The target is an anti-sigma factor antagonist from Amycolatopsis, and the chain shown may be only one domain of it. Proteins of this family help switch on genes by binding the anti-sigma factors that hold sigma factors back.

Target sequence: MAFDTEAAQPTPLAMTATEHPHDAITIEVAGDVDAATSPRLRARLRDLVESRPSAVVVDMTAVGFCDSSGLSVLVQLNRYCTESGIALSIRPSKVVRRAIELTGLLATLTMAD

The binder is a minibinder of 81 residues, three helices joined by loops, and it starts out like this.

Starting design: MTRRRARRVVAEARDLKRRWLDAPDDDPDAVLPELLPPDASPELRELAELQAEHIRRMGKSKAKRERFIRGFDDIIDAVPD

Predicted complex (target, then binder):
Amino acid sequence: MAFDTEAAQPTPLAMTATEHPHDAITIEVAGDVDAATSPRLRARLRDLVESRPSAVVVDMTAVGFCDSSGLSVLVQLNRYCTESGIALSIRPSKVVRRAIELTGLLATLTMAD
Amino acid sequence: MTRRRARRVVAEARDLKRRWLDAPDDDPDAVLPELLPPDASPELRELAELQAEHIRRMGKSKAKRERFIRGFDDIIDAVPD
């Protein structure tokens, strides 16, 4: 299969979603979020929020890098969740938190501990 | 950091990335540090350093470059004022 031809994906991105009571979802993200991996993150988040859960926590504590394409995914997710009545929060790693701070997105995104 | 200061830092970073995407160099990390203006803000320097490590892995594909640039535009639009 062309999709599964080999382990030629040098930048792994692992994503695990857990459902909680009261229609809440936590998605754990591990690895690097960059231009190579952000399309997969965007697609997974879109699928998760299509059911309009009450709340989503994006747990990025195991994310070692997040560039502008990764931040864009979070911004677009936040816009959708705001418009859809979904409570979105981000649990950042140190690197992700710093990137959010440097770009002024602390005013826009909700951080979770 | 104020929203206006953050928007300026992101706009500066967008211009830096555009210069990087136009450069013929195969080492994107070397291009990013060399393209910083002498009076670049400390925030821009830190943002450029956070980005440079993984740009080295991306290479210069048109689709990745466009996604990276669009990401800065989306961020600028999300920090209004």

In the modelled complex, helix 2 and helix 3 do most of the work. Near the start of helix 2, the binder's E43, E46 and L47 gather around the target's L102, and E46 also forms a salt bridge with the target's R98. Further along, Q51 packs on D67, H54 packs on F65, and R57 pairs with the acidic D32. On helix 3, K64 and R67 cover the target's A35 and its neighbors, F68 and F72 sit over S68, D74 hydrogen-bonds to S72 and Q76, and I75 fills a greasy patch lined by L71, T103 and L105. Helix 1 adds lighter contacts, with R3 on A107 and V10 on T103. Everything that follows is computed, structures and outcomes alike: a structure prediction model scores each interface, and no assay has tested any of it. Each design changes one or two residues of the working design, the best found so far, and replaces it only if it ranks better.

The first design carries E43V + L47K. Both residues sit on helix 2, and both old side chains pack on the target's L102. Our model estimates that E43V + L47K diminishes binding, so the working design stays as it is. Neither new side chain can be placed with confidence. A likely reason is that lysine brings a charge to a spot where leucine met leucine, though the pair doesn't show which substitution does the harm.

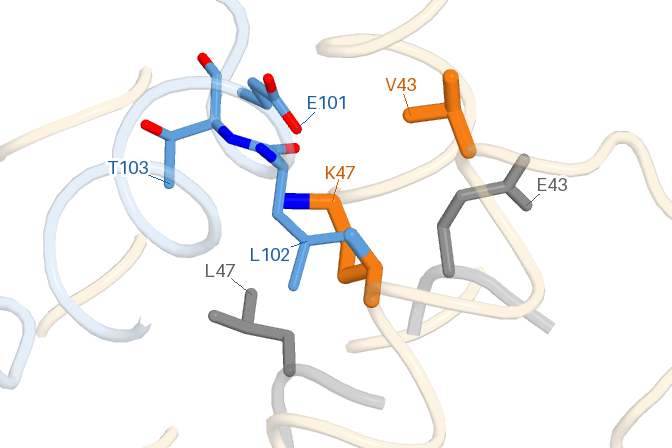
E43V and L47K near the target's E101, L102 and T103, with old side chains in gray, new ones in orange and target residues in blue. The close-ups each come from a single predicted structure, whose polar contacts are dashed; only those that persist from model to model count as bonds in the text.

The next design carries V31Y, in the long loop between helix 1 and helix 2. V31 has no steady contact with the target. As long as V31Y is included, the binder is predicted to outbind the working design, and the substitution is kept. Y31 doesn't settle against the target either, so the contacts leave the gain unexplained.

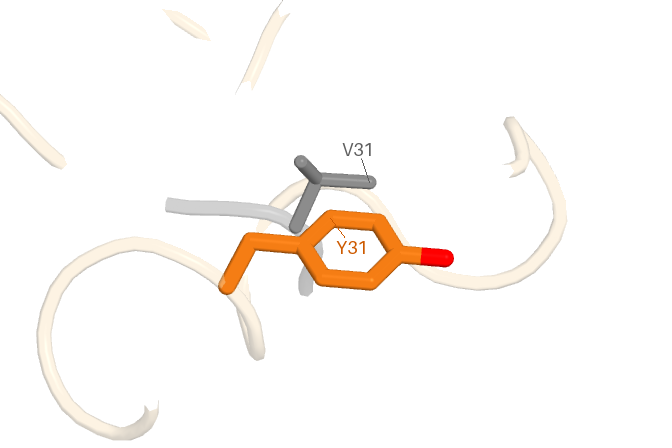
V31Y in its loop, with no target residue close enough to be drawn.

Now take A6Q, on helix 1. The small A6 only grazes the target's T103 and G104. With A6Q introduced, the predicted affinity of the binder for the target holds steady, and the working design is unchanged. Q6 reaches further and packs on G104, but one more contact with a glycine probably adds little.

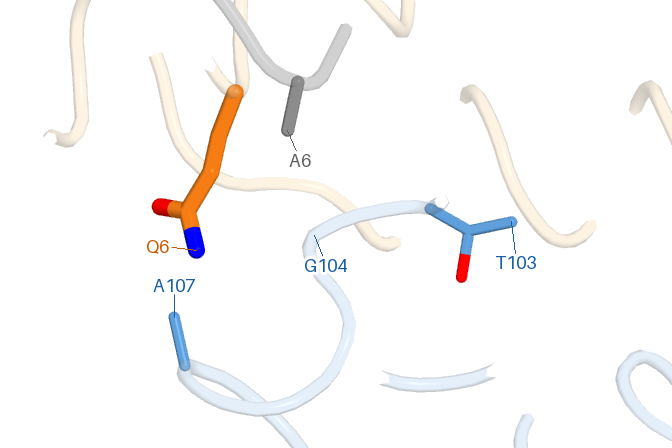
A6Q near the target's T103, G104 and A107.

M58R + F68M touches two helices. M58, on helix 2, has no steady contact; F68, on helix 3, packs on the target's D67, while its backbone hydrogen-bonds to S68. Our model estimates that M58R + F68M leaves binding about the same, so neither substitution is carried forward. R58 packs on the target's T11 and forms salt bridges with D32 and D34. M68 keeps the backbone hydrogen bond but loses the packing on D67. The new charge pairing may make up for the lost aromatic contact, though the pair can't prove it.

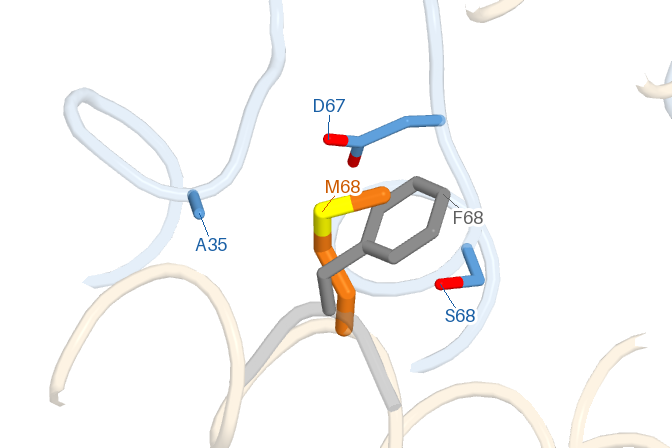
F68M near the target's A35, D67 and S68.

In the next design, E53I + F72L, the old E53 on helix 2 packs on the target's F65, and the old F72 on helix 3 packs on S68. As long as E53I + F72L is included, the binder is expected to underperform the working design by a wide margin, and the working design stands. The model finds no reliable placement for either new side chain. Leucine is smaller than phenylalanine and may cover S68 less well, but E53I could be at fault just as easily.

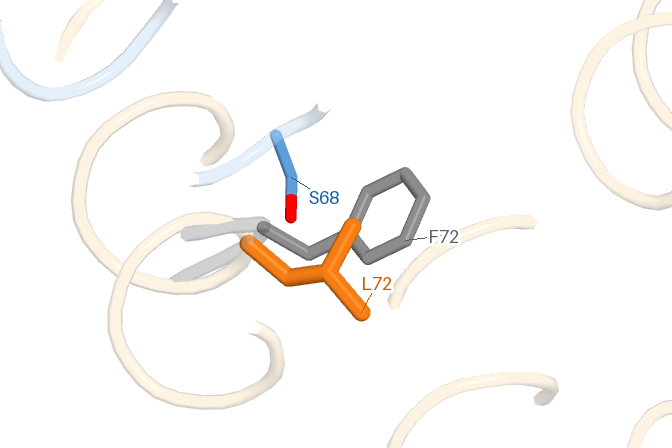
F72L near the target's S68.

R67Y replaces a charged side chain on helix 3 with an aromatic one. R67 hydrogen-bonds to the backbone of the target's A35 and packs on P39. With R67Y introduced, the predicted affinity stays about level, and R67 remains in the working design. Y67 packs on both A35 and P39, while K64 lets go of A36 and F68 lets go of D67. The broad ring plausibly makes up in packing what it gives away in hydrogen bonding.

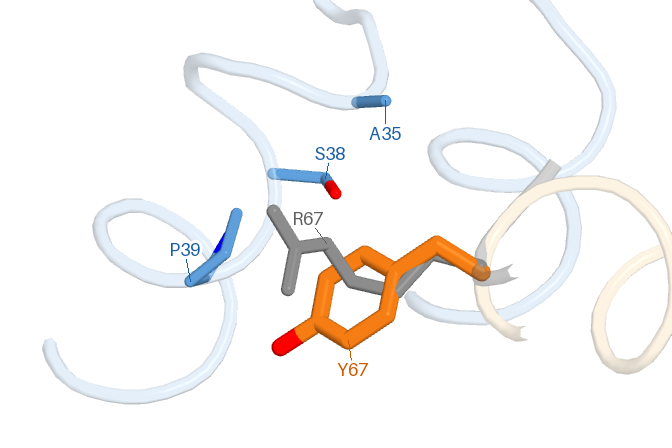
R67Y near the target's A35, S38 and P39.

H54M + K64L swaps two polar side chains for greasy ones. H54, on helix 2, packs on the target's F65 and D67; K64, on helix 3, lies on A35 and A36. Our model estimates that H54M + K64L boosts binding, and both substitutions join the working design. M54 still packs on F65, and L64 still covers the two alanines. Nonpolar side chains probably suit these nonpolar neighbors better, although the two changes share the credit.

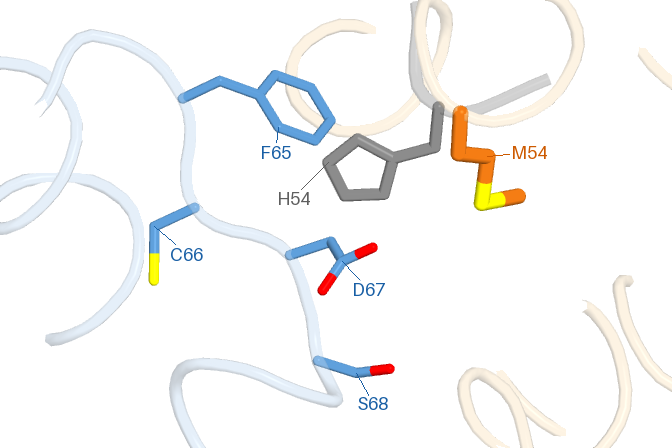
H54M near the target's F65, C66, D67 and S68.

K17F + W20Y lies on helix 1, where neither K17 nor W20 makes steady contact with the target. As long as K17F + W20Y is included, the binder is predicted to outbind the working design by a wide margin, and both substitutions are kept. F17 and Y20 still don't touch the target. Elsewhere, Q51 gains a hydrogen bond to the backbone of S68 and M54 reaches A35, while V79 loses its packing on G104 and L105. These small shifts don't explain so large a gain.

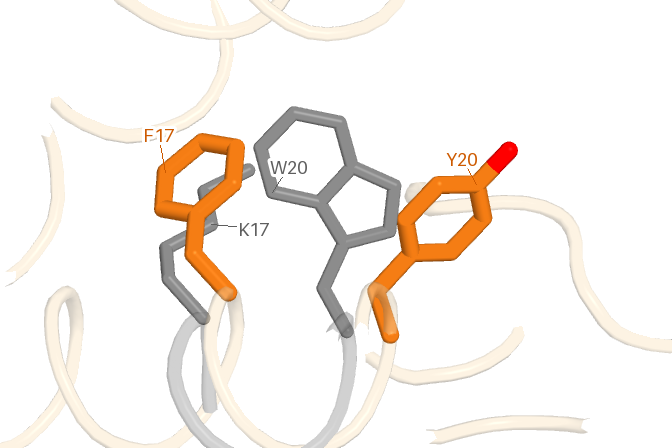
K17F and W20Y on helix 1, with no target residue close enough to be drawn.

L64T + R67A trims two neighbors on helix 3. L64 packs on the target's A35 and A36; R67 hydrogen-bonds to the backbone of A35 and packs on A35 and P39. With L64T + R67A introduced, the predicted affinity falls, and the working design keeps L64 and R67. T64 now only brushes A35, and A67 only brushes S69. M58 picks up A35, but R57 loses its salt bridge with D34. The simplest reading is that two smaller side chains leave this patch poorly covered.

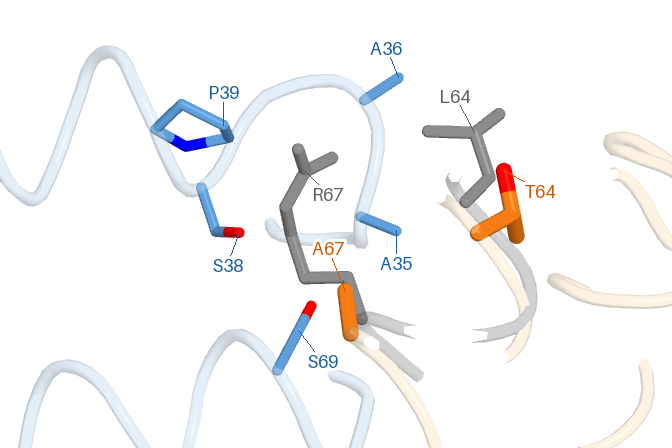
L64T and R67A near the target's A35, A36, S38, P39 and S69.

A13L + L35N changes one residue on helix 1 and one in the loop after it, and neither old side chain has a steady target contact. Our model estimates that A13L + L35N does not noticeably change binding, so the working design carries on without it. The new side chains stay clear of the target too. L50 gains A99 and V79 gains G104, with no visible benefit.

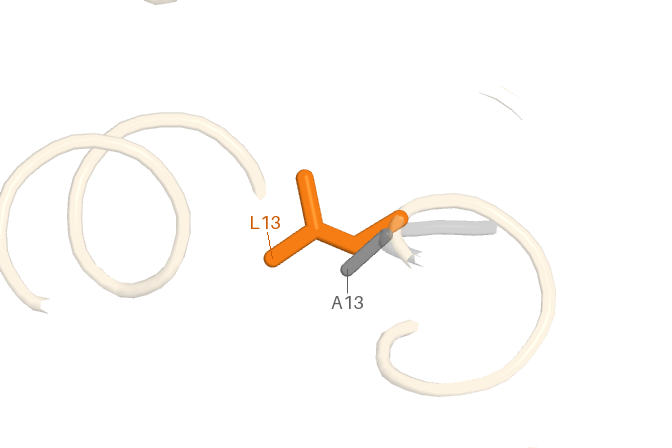
A13L on helix 1, with no target residue close enough to be drawn.

M54R + R57K falls on helix 2, beside the target's acidic loop. M54 packs on D34, A35, F65 and D67; R57 packs on D32 and F65 and forms salt bridges with D32 and D34. As long as M54R + R57K is included, the binder is expected to track the working design closely, and the working design is left alone. R54 forms a salt bridge with D32 and still packs on F65, while K57 keeps both salt bridges. Positive charge suits these aspartates, which may be why the exchange costs so little.

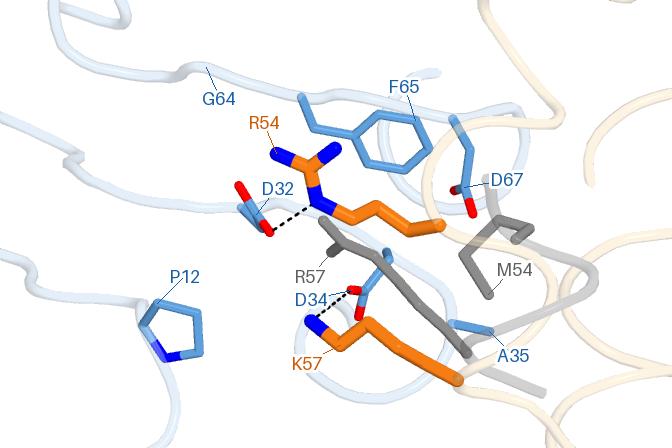
M54R and R57K near the target's P12, D32, D34, A35, G64, F65 and D67.

R67E + F72L returns to helix 3. R67 holds the backbone of the target's A35 and packs on A35 and P39, and F72 packs on S68. With R67E + F72L introduced, the predicted affinity falls sharply, and the pair is dropped. E67 still packs on A35 and finds a salt bridge with the target's R42, and L72 still packs on S68. M54, however, loses D34 and F65. Reversing the charge at 67 gives up the hydrogen bond to A35, but the contacts don't account for the size of the drop or divide the blame.

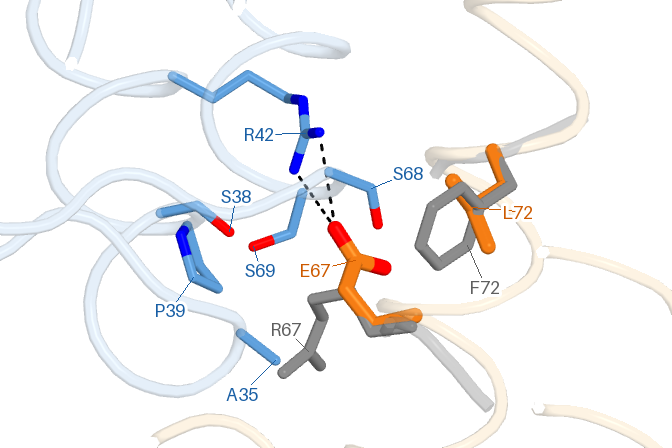
R67E and F72L near the target's A35, S38, P39, R42, S68 and S69.

V10D + L47R puts charge at two greasy positions. V10, on helix 1, packs on the target's T103, and L47, on helix 2, packs on L102 and T103. Our model estimates that V10D + L47R leaves binding much as it was, and the working design is retained. The binder now sits in a different pose. D10 packs on G104, L105 and L106 and hydrogen-bonds to the backbone of L106 and A107; R47 packs on E101 and L106 and hydrogen-bonds to the backbone of E101. The new polar contacts may pay for the lost ones, but only in this altered placement.

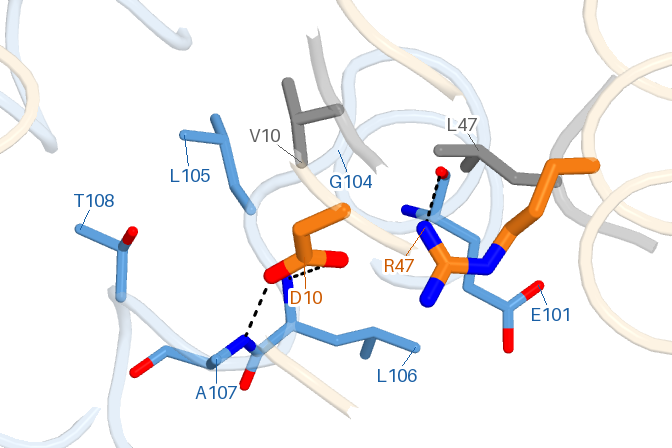
V10D and L47R near the target's E101, G104, L105, L106, A107 and T108, with the old binder laid onto the new pose.

G71I adds bulk where helix 3 runs close to the target. G71 has no side chain to speak of and just skims S68, S69 and S72. As long as G71I is included, the binder is predicted to underperform the working design badly, so the glycine stays. I71 does pack on all three serines, yet L47 loses L102, L50 loses R98, and Q51 loses its hydrogen bond to the backbone of C66. The larger side chain probably crowds the helix and disturbs contacts elsewhere.

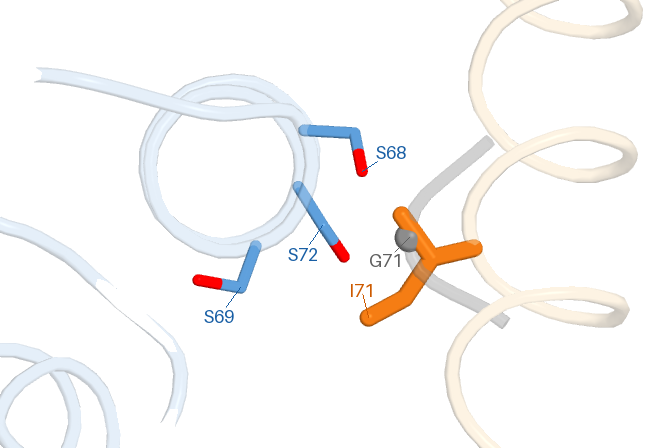
G71I near the target's S68, S69 and S72.

F72V tests position 72 alone. F72 packs on the target's S68. With F72V introduced, the predicted affinity falls, and F72 is kept. V72 hardly reaches S68. Q51 also loses its hydrogen bond to the backbone of S68, E53 loses F65, and M54 loses D34, while L50 gains A99 and R57 gains packing on D34. Valine is likely too small to fill the space the ring occupies.

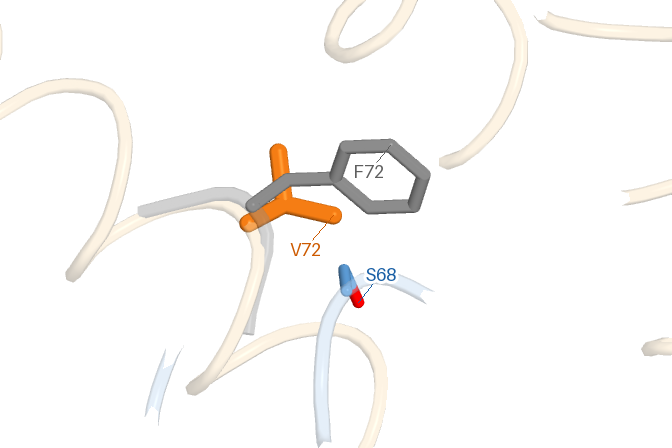
F72V near the target's S68.

I76L, also on helix 3, replaces a side chain that has no steady contact with the target. Our model estimates that I76L does not materially change binding, so the working design keeps I76. L76 makes no steady contact either; V79 gains L105 and P80 loses A107. Isoleucine and leucine are alike in size and greasiness, so a flat result is unsurprising.

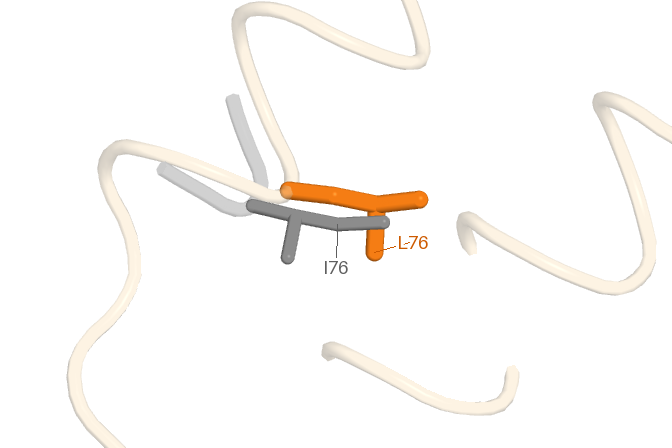
I76L on helix 3, with no target residue close enough to be drawn.

L50V + R57K stays on helix 2. L50 packs on the target's R98, and R57 packs on D32 and F65 with salt bridges to D32 and D34. As long as L50V + R57K is included, the binder is expected to perform about as well as the working design, which remains in place. V50 merely brushes F65, K57 keeps both salt bridges, and the backbone of R67 gains a hydrogen bond to S69. Keeping the positive charge at 57 is probably what matters there.

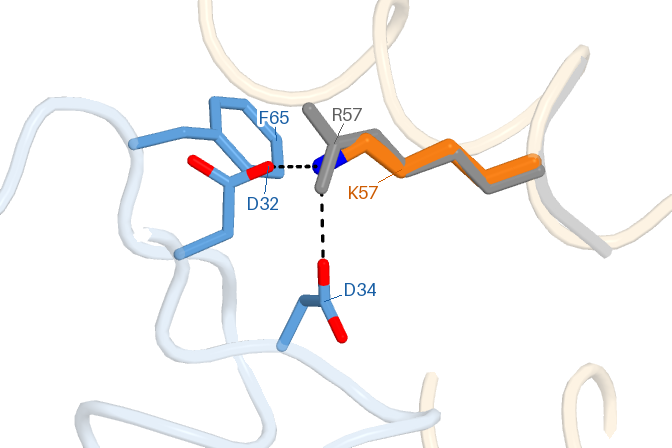
R57K near the target's D32, D34 and F65.

R67M + I75V changes two contact residues on helix 3. R67 hydrogen-bonds to the backbone of A35 and packs on A35 and P39; I75 packs on S68, L71, T103 and L105. With R67M + I75V introduced, the predicted affinity holds roughly steady, and neither substitution is adopted. M67 still packs on A35 and P39, and V75 loses only S68, though M54 lets go of A35. Both newcomers are nonpolar and keep most of the packing, which may be enough.

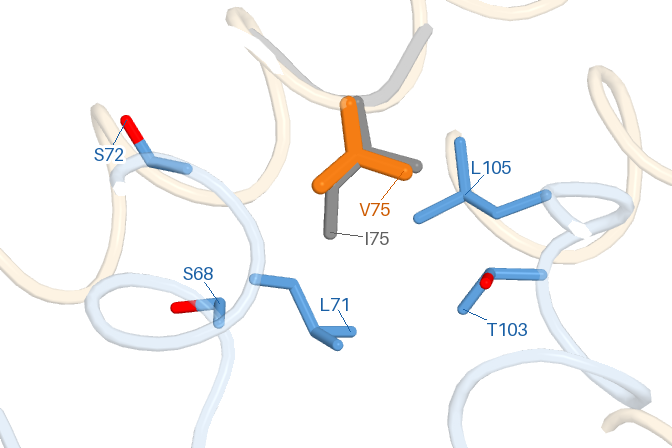
I75V near the target's S68, L71, S72, T103 and L105.

M54R + V79Y pairs helix 2 with the loop after helix 3. M54 packs on D34, A35, F65 and D67, and V79 lightly touches T103, G104, L105 and T108. Our model estimates that M54R + V79Y makes little difference to binding, and the working design stands. R54 again pairs with D32 and packs on F65, and Y79 hydrogen-bonds to the backbone of T103. Against that, R3 loses A107, R57 loses F65, and the backbone of A78 loses its hydrogen bond to T108. Gains and losses seem to cancel.

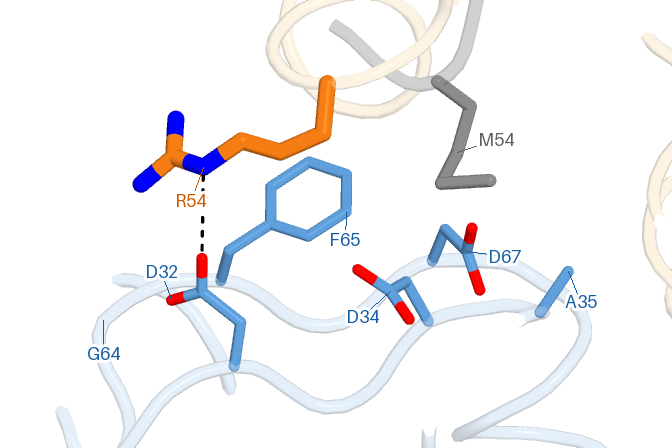
M54R near the target's D32, D34, A35, G64, F65 and D67.

The best design overall is therefore the one that carries V31Y, H54M, K64L, K17F and W20Y together. It is predicted to bind far better than the starting design, in a confidently modelled pose.

Final design: MTRRRARRVVAEARDLFRRYLDAPDDDPDAYLPELLPPDASPELRELAELQAEMIRRMGKSKALRERFIRGFDDIIDAVPD

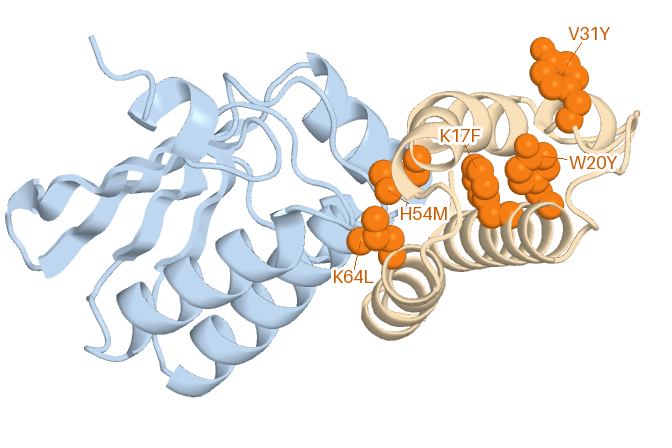
The whole final complex, with the target in pale blue, the binder in pale orange and the side chains that differ from the start as orange spheres.

What does this target want from a binder? The predictions favor a helix 3 that lies close against S68 and its neighbors. Position 72 needs the full phenylalanine ring: valine alone weakens the predicted binding, and leucine appears in two pairs that fare far worse. Position 71 should stay glycine, since isoleucine there is costly. Position 64 favors a nonpolar side chain over the target's A35 and A36, though the evidence comes from pairs. Position 67 is more forgiving. Tyrosine serves about as well as arginine, and methionine holds up in a pair, so good coverage of A35 and P39 seems to count for more than charge. Alanine and glutamate look risky there, again only from pairs. Position 75 wants a greasy side chain for L71, T103 and L105, and valine appears to suffice.

On helix 2, position 57 wants a positive charge facing D32 and D34, from arginine or lysine. Position 54 accepts methionine or, in pairs, arginine. Around L102, leucine at 47 is the safer choice, because lysine there belongs to a losing pair and arginine is tolerated only alongside V10D in a shifted pose.

The remaining lesson is a caution. Aromatic residues at 17, 20 and 31 accompany predicted gains without touching the target, so they are worth keeping, but the contacts don't say why. New contacts are no guarantee either: G71I gains several and still ranks far worse. The predictions favor filling the greasy patches, matching the acidic loop with positive charge, and avoiding added bulk where the helix already sits close.